# Side-chain substitutions in a minibinder against GvpU

The target is the gas vesicle accessory protein GvpU from Enterobacteriaceae.

Target sequence: MEEVEKIEAPESEMELQNVVSHKIKDRDLVLLVRMANAGVEIGITLLSKGVMISGLLVSGKSYYEDCVKKMSAAGSTGQGISEYFSQAQELYEPSEDKEIPLNFLHLKDAVILTGQNRTSYNGAIFRIKIEEIDGFFIGNIQA

Starting binder sequence: SDEEEEFYQMLEEALPLLIRAKLSGDPDDIRELLDYVLEVLRLKEEYMREQGDNTPTDIMIYQRIQIFVQAAEKLENQ

This is the structural model for those sequences.
Amino acid sequence: MEEVEKIEAPESEMELQNVVSHKIKDRDLVLLVRMANAGVEIGITLLSKGVMISGLLVSGKSYYEDCVKKMSAAGSTGQGISEYFSQAQELYEPSEDKEIPLNFLHLKDAVILTGQNRTSYNGAIFRIKIEEIDGFFIGNIQA
Amino acid sequence: SDEEEEFYQMLEEALPLLIRAKLSGDPDDIRELLDYVLEVLRLKEEYMREQGDNTPTDIMIYQRIQIFVQAAEKLENQ
């Protein structure tokens, strides 16, 4: 049990003042993600939970196109899943009127650095929550 | 800073122009995008020159502007 001056809280709740964990996502990263969703691909290196992840920032459209392609090759079971991905892909079609989801970023050909280990994922597109990014810089680490 | 915010707002305004230019392929839309981002670049270069000493943030914003210019130039050359 923590010793706190239990004010009007348990009573009312002191939440608001304790809560604002992130008023704004890193707007510089969000800008780059929006550019990628508009088709401008950029090499980037991310830091998340002590892991450095480097690759090509691409659109969510590219991610779902890749998913559709991979599942369409898998027969009738893959066809049903492919239809789901095709519908999700529509959320990422560039549009002047519609906002594209900004919960995730998409990273192609990732190289993951964990301590002294390096793992390359050529041909894969990772889907990563933007709010899980602790830091970043432009430029990818090449093998 | 107020100037940092101003430049970020200018870049955010470039996004609708970029999308329009990519969707339409219209040379007029591409030119509008390019003219806009080149003006933003000119303003940033002038600001950085007047400051003398450039912060890491100034350099980062400058790089963002350059990425937009490169994107616009790529569209013009297609």
């Amino acid at each position: 049990m923590e010793e706190v001056e239990k004010i009007e809280a348990p009573e009312s709740e002191m939440e608001l003042q304790n809560v604002v964990s992130h008023k704004i996502k890193d707007r510089d990263l969000v800008l780059l993600v929006r550019m990628a969703n508009a088709g401008v691909e950029i090499g980037i290196t991310l830091l998340s939970k002590g892991v450095m992840i480097s690759g090509l920032l691409v659109s969510g459209k590219s991610y779902y196109e890749d998913c559709v392609k991979k599942m369409s090759a898998a027969g009738s079971t893959g066809q049903g899943i492919s239809e789901y991905f095709s519908q999700a892909q529509e959320l990422y079609e560039p549009s002047e009127d519609k906002e594209i989801p900004l919960n995730f970023l998409h990273l192609k050909d990732a190289v993951i650095l964990t301590g002294q280990n390096r793992t390359s994922y050529n041909g894969a597109i990772f889907r990563i929550k933007i709010e899980e990014i602790d830091g970043f810089f432009i430029g990818n680490i090449q093998a | 800073s107020d100037e940092e915010e101003e430049f970020y707002q200018m870049l955010e305004e470039a996004l609708p122009l970029l999308i329009r230019a990519k969707l339409s392929g219209d040379p007029d839309d591409i030119r509008e995008l390019l003219d806009y981002v080149l003006e933003v670049l000119r303003l940033k270069e002038e600001y950085m020159r007047e400051q003398g000493d450039n912060t890491p943030t100034d350099i980062m914003i400058y790089q963002r502007i350059q990425i937009f210019v490169q994107a616009a130039e790529k569209l013009e050359n297609q």

All structures here are computed, and every statement about binding is a prediction drawn from a modeled interface, not a measurement.

## The binder's periphery

Following T55S, the target is predicted to be bound better than by the starting design. Position 55 lies in a binder loop, where neither threonine nor serine makes steady contact with the target, so the contacts do not explain the gain. This variant becomes the template, the best design so far, on which further substitutions are made.

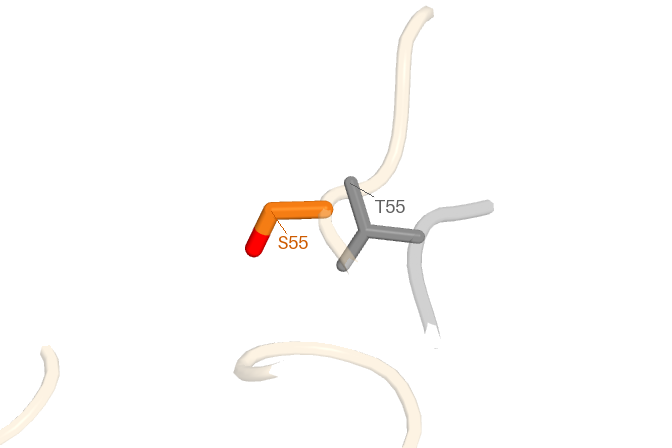
T55S, with no target residue near enough to draw; in the close-ups, the old side chain is gray, the new one orange and target residues blue. Here and below, any dashes link polar atoms that lie close in one sampled model; the description keeps to bonds found in a majority of the models.

L23V on the binder leaves predicted binding about level with the template. In helix 1, L23 only grazes the target's P94, while valine packs against it. Elsewhere, binder L15 gains contact with target L31, but Y8 loses that contact and K22 loses target A38. These shifts may cancel, and the template keeps L23.

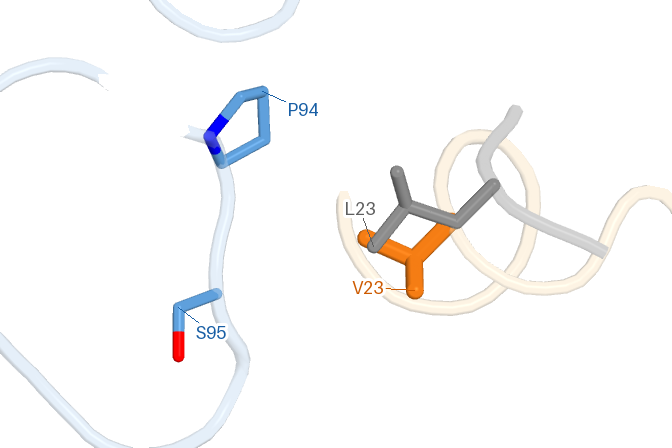
L23V beside target P94 and S95.

R31Q, in the binder's helix 2, has a neutral influence on predicted binding. Neither side chain steadily touches the target, which probably explains why removing the charge matters little. The template is unchanged.

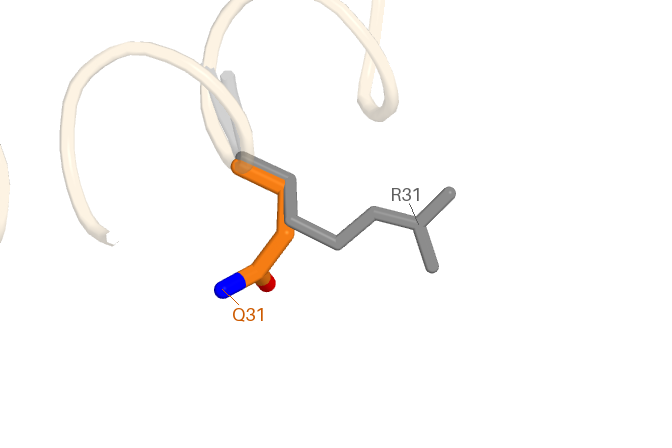
R31Q, with no target residue close enough to be drawn.

## Packing around target M35 and A38

Together, E12Q and A71I probably leave the binder holding the target far less tightly, according to the model. In the template, E12 of helix 1 forms a salt bridge with target R27, and A71 of helix 3 rests against target V40. The variant has no reliably modeled binding arrangement. Glutamine gives up the charge and isoleucine may crowd V40, but their effects cannot be separated. Neither is kept.

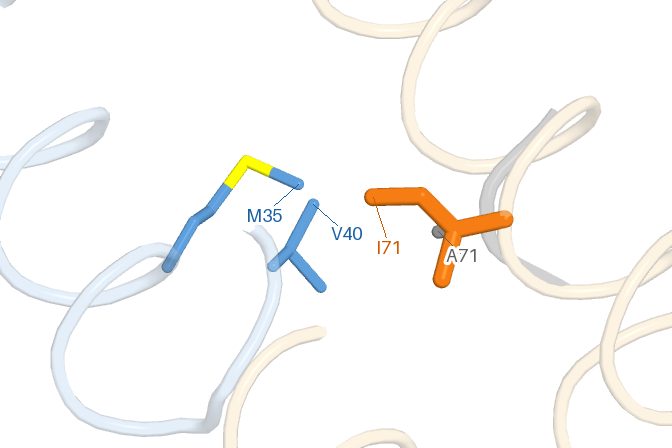
A71I near target M35 and V40, with the variant laid onto the earlier design's pose.

Let's talk about F68Y. It hurts predicted binding badly. Binder F68, in helix 3, packs against L31 and M35 on a target helix, whereas the tyrosine variant cannot be placed with confidence. A plausible reason is that the added hydroxyl finds neither room nor a hydrogen-bond partner on this nonpolar patch. F68 stays.

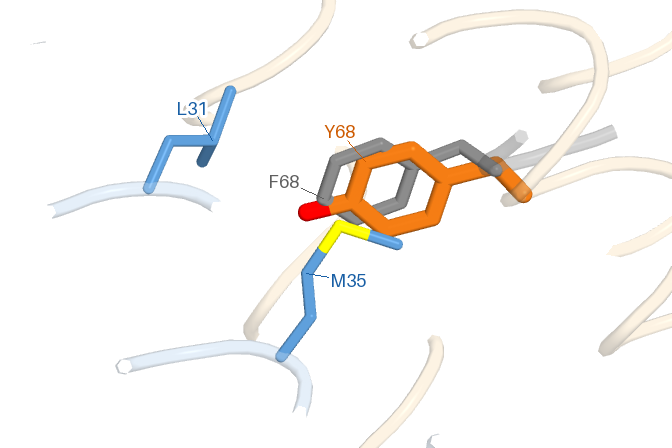
F68Y next to target L31 and M35.

A quick look at I19F: it seems to hurt binding in the model. I19, in helix 1, lies against the target loop residues P94 and S95. Phenylalanine keeps P94, loses S95 and reaches target A38 and I100. Reaching new neighbors need not mean fitting better, and the rigid ring may suit this spot less well. The template retains isoleucine.

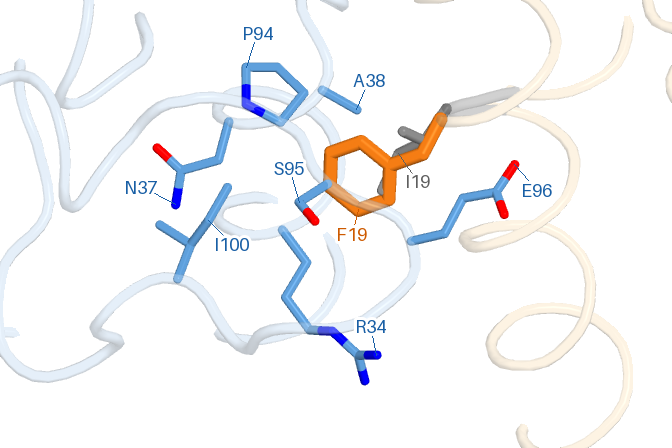
I19F among target residues including A38, P94, S95 and I100.

Following F68Q, the target is expected to be bound far worse than by the template. Glutamine replaces the ring that covers target L31 and M35, and no dependable complex emerges. Taken with tyrosine, this suggests that the patch tolerates polar groups poorly, whether or not a ring is present. F68 again stays.

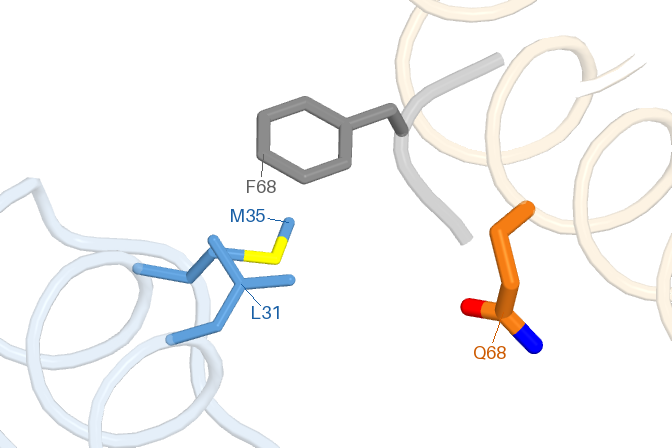
F68Q near target L31 and M35, with the variant superimposed on the earlier design's pose.

## Helix 1 and its polar partners

With L11M and K22R on the binder, predicted binding goes up against the template. Methionine packs against target L31, as leucine does. K22 lies against target A38 and G39, while arginine keeps the G39 contact and hydrogen-bonds to the backbone of A38. Binder I19 also picks up A38.

Arginine is well suited to donating hydrogen bonds to backbone carbonyls where a helix gives way to a loop. That may contribute, but the gain belongs to the pair, and both substitutions enter the template.

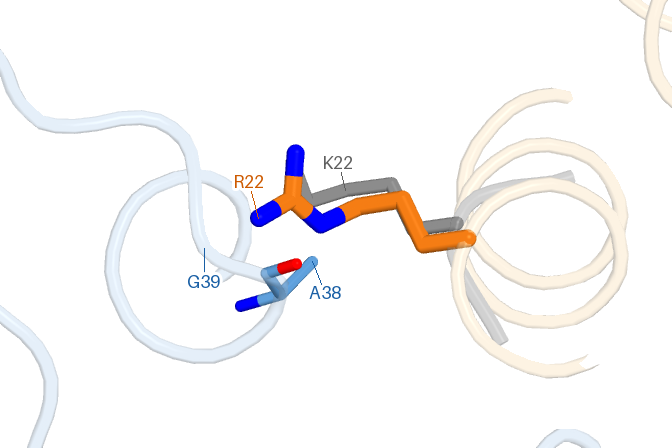
K22R beside target A38 and G39.

Y8F, within the binding region of helix 1, strongly disfavors predicted binding. Y8 packs against target R27, D28 and L31 and hydrogen-bonds to D28. Phenylalanine preserves the packing but lacks the hydroxyl for that bond. Binder L18 and I19 also lose target A38, and R64 loses its packing on D28. The hydroxyl may therefore help position the whole binder, so a group that is costly at position 68 appears valuable here, where it has a partner. Y8 is retained.

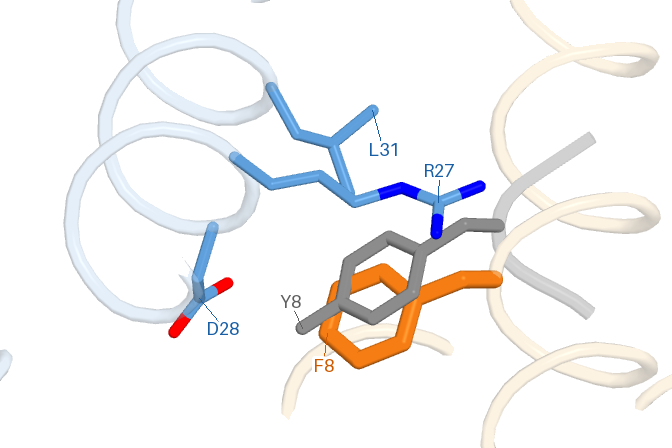
Y8F against target R27, D28 and L31.

Probably, M11W with R20K leaves a binder whose computed hold on the target is far weaker. In the template, M11 touches target L31, and R20 packs against and forms a salt bridge with target E96. The variant's placement is too uncertain to read contacts from. Tryptophan could be too bulky, and lysine keeps the charge but changes its geometry. Either could be responsible, and both are dropped.

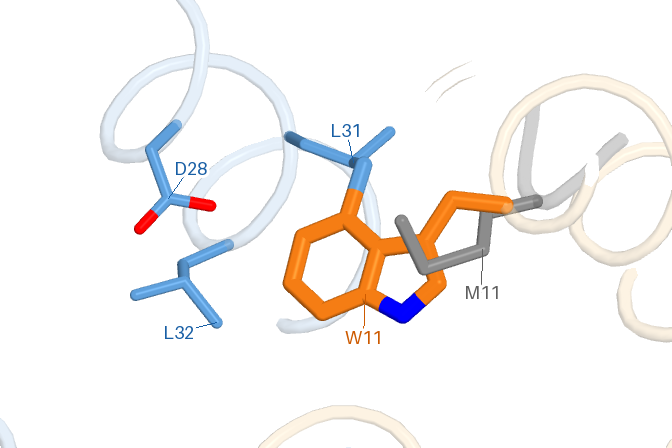
M11W near target D28, L31 and L32.

## Charges facing target D28 and E96

Consider M60K. It makes little difference to predicted binding. Both methionine and lysine at this helix 3 position pack against target D28. Lysine forms no salt bridge there, a reminder that placing opposite charges near each other does not guarantee one. The template keeps M60.

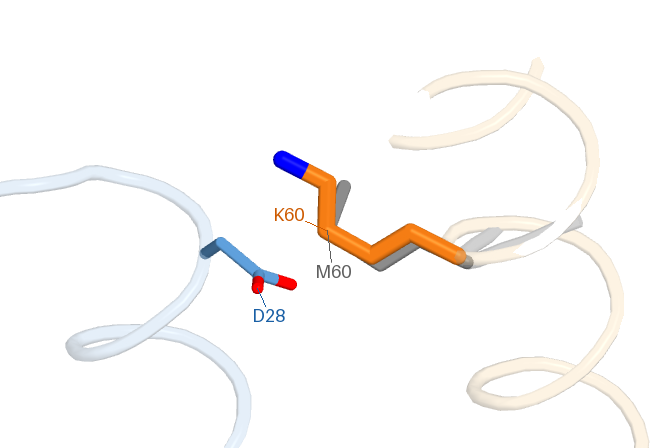
M60K beside target D28.

A quick look at R20E: it appears to hurt modeled binding severely. Arginine's packing and salt bridge with target E96 give way to a negative charge close to another negative charge. Repulsion in place of attraction is the likely cause, and R20 stays.

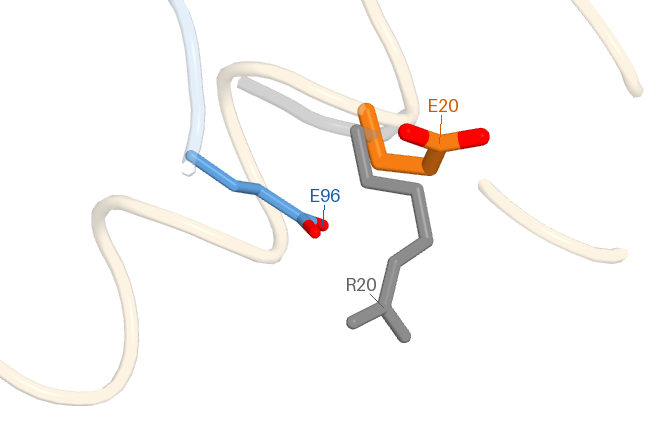
R20E facing target E96.

## The turn at target G39

Following R22Q, the target is predicted to be bound worse than by the template. Glutamine still hydrogen-bonds to the backbone of target A38 but loses arginine's packing against G39. Binder I19 also loses A38, and R64 loses target L32. The hydrogen bond alone thus seems insufficient, and arginine's length or charge may matter too. R22 is kept.

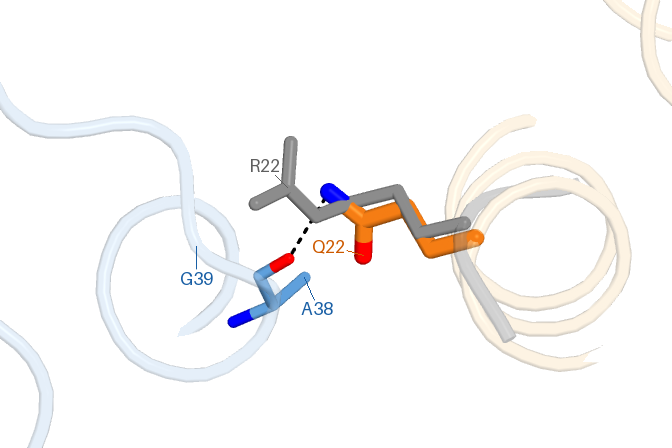
R22Q at target A38 and G39.

## Helix 3 and the approach to target R27 and D28

With R64H and I67V on the binder, predicted binding is essentially flat. R64 packs against target D28, L32 and I138 and forms a salt bridge with D28. Histidine gives up the bridge and I138, but hydrogen-bonds to the D28 backbone and adds L31. Valine at 67 keeps isoleucine's contact with target M35 and adds I42.

Elsewhere, binder I19 trades target A38 for E96, L23 gains P94, M60 gains F136, and Y8 loses L31. The salt bridge looks replaceable, at least in this combination, but the template is unchanged.

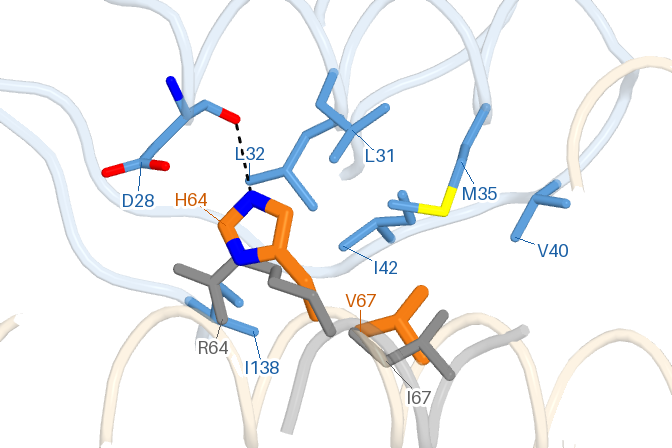
R64H and I67V among target residues including D28, L31, L32, M35 and I42.

M60Q, within the binding region, is neutral for predicted binding. Glutamine packs against target D28 as methionine does, while binder E12 gains target R34 and R64 loses L32. As with lysine, a long, flexible side chain seems adequate here regardless of polarity. M60 remains.

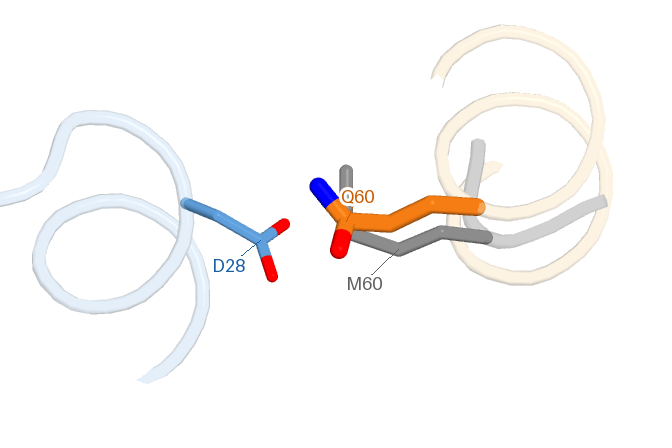
M60Q beside target D28.

R64I probably leaves the binder holding the target more tightly, the model indicates. Isoleucine gives up the salt bridge to target D28 and the contacts with L32 and I138, and packs against D28 and L31. Binder L15 gains L31 as Y8 and F68 lose it, while L23 gains target P94 and M60 gains F136. A compact nonpolar side chain may let the helices settle better, without the cost of stripping water from a charged group. This variant becomes the template.

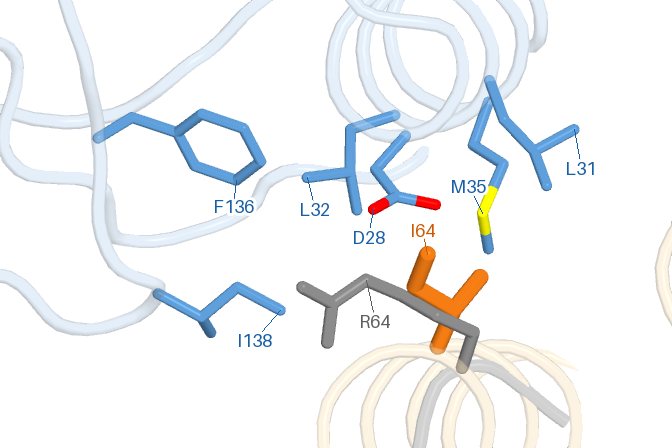
R64I surrounded by target D28, L31, L32, M35, F136 and I138.

Let's talk about E12P with L18A. The pair hurts predicted binding greatly. In the template, E12 forms its salt bridge with target R27, and L18 packs against target A38 and V40. The variant yields no trustworthy bound structure. Proline removes the charge and may distort helix 1, while alanine removes most of a nonpolar side chain. The loss cannot be assigned to either alone, and neither is kept.

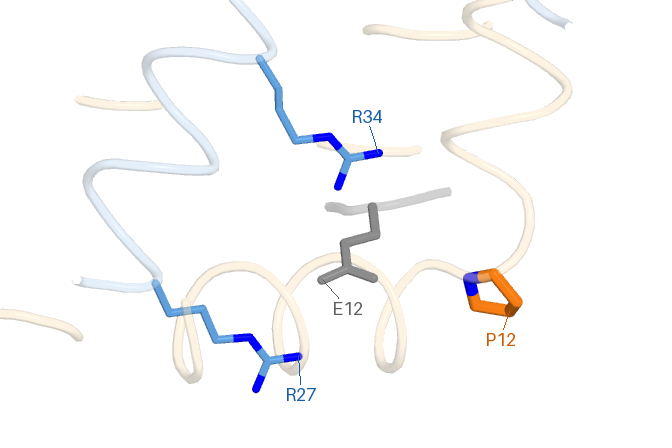
E12P near target R27 and R34, with the variant laid onto the earlier design's pose.

## The interface as a whole

The best design carries L11M, K22R, T55S and R64I. It is predicted to bind far better than the starting design, and its interface is modeled with confidence.

Final binder sequence: SDEEEEFYQMMEEALPLLIRARLSGDPDDIRELLDYVLEVLRLKEEYMREQGDNSPTDIMIYQIIQIFVQAAEKLENQ

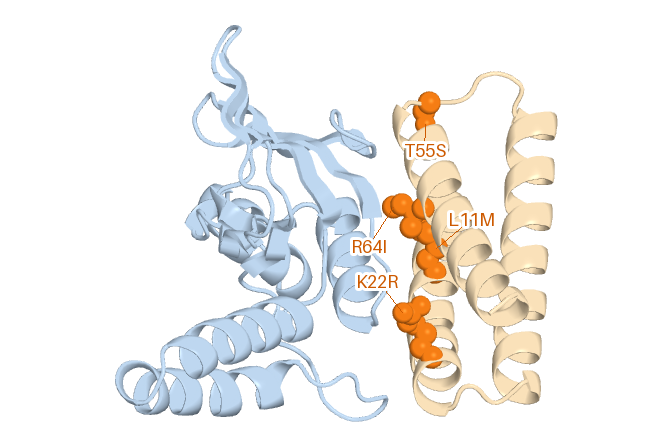
The final complex, with the target pale blue, the binder pale orange and side chains that differ from the start shown as orange spheres.

The predictions favor a nonpolar center, built from binder helices 1 and 3, over target L31, M35, A38 and V40. Binder M11, L15, L18, I64, I67, F68 and A71 supply it, with I67 also reaching target I42 and I138. Phenylalanine is preferred at 68, and isoleucine over arginine at 64. Against the target's P94 loop, position 19 favors isoleucine over phenylalanine, and 23 accepts leucine or valine. Position 60 tolerates long polar side chains as well as methionine.

Around this center, the predictions favor well-matched polar partners: the hydroxyl of binder Y8 for target D28, the positive charge of R20 for E96, and the long side chain of R22 for the backbone of A38 and G39. Binder E5 and E12 pair with target R27, though neither is tested alone.

The models argue against polar groups at 68, an acid at 20, glutamine at 22 and removal of the hydroxyl at 8. With less certainty, since these changes come in pairs, they also discourage extra bulk at 11 or 71, lysine at 20, loss of the acid at 12 and a small side chain at 18.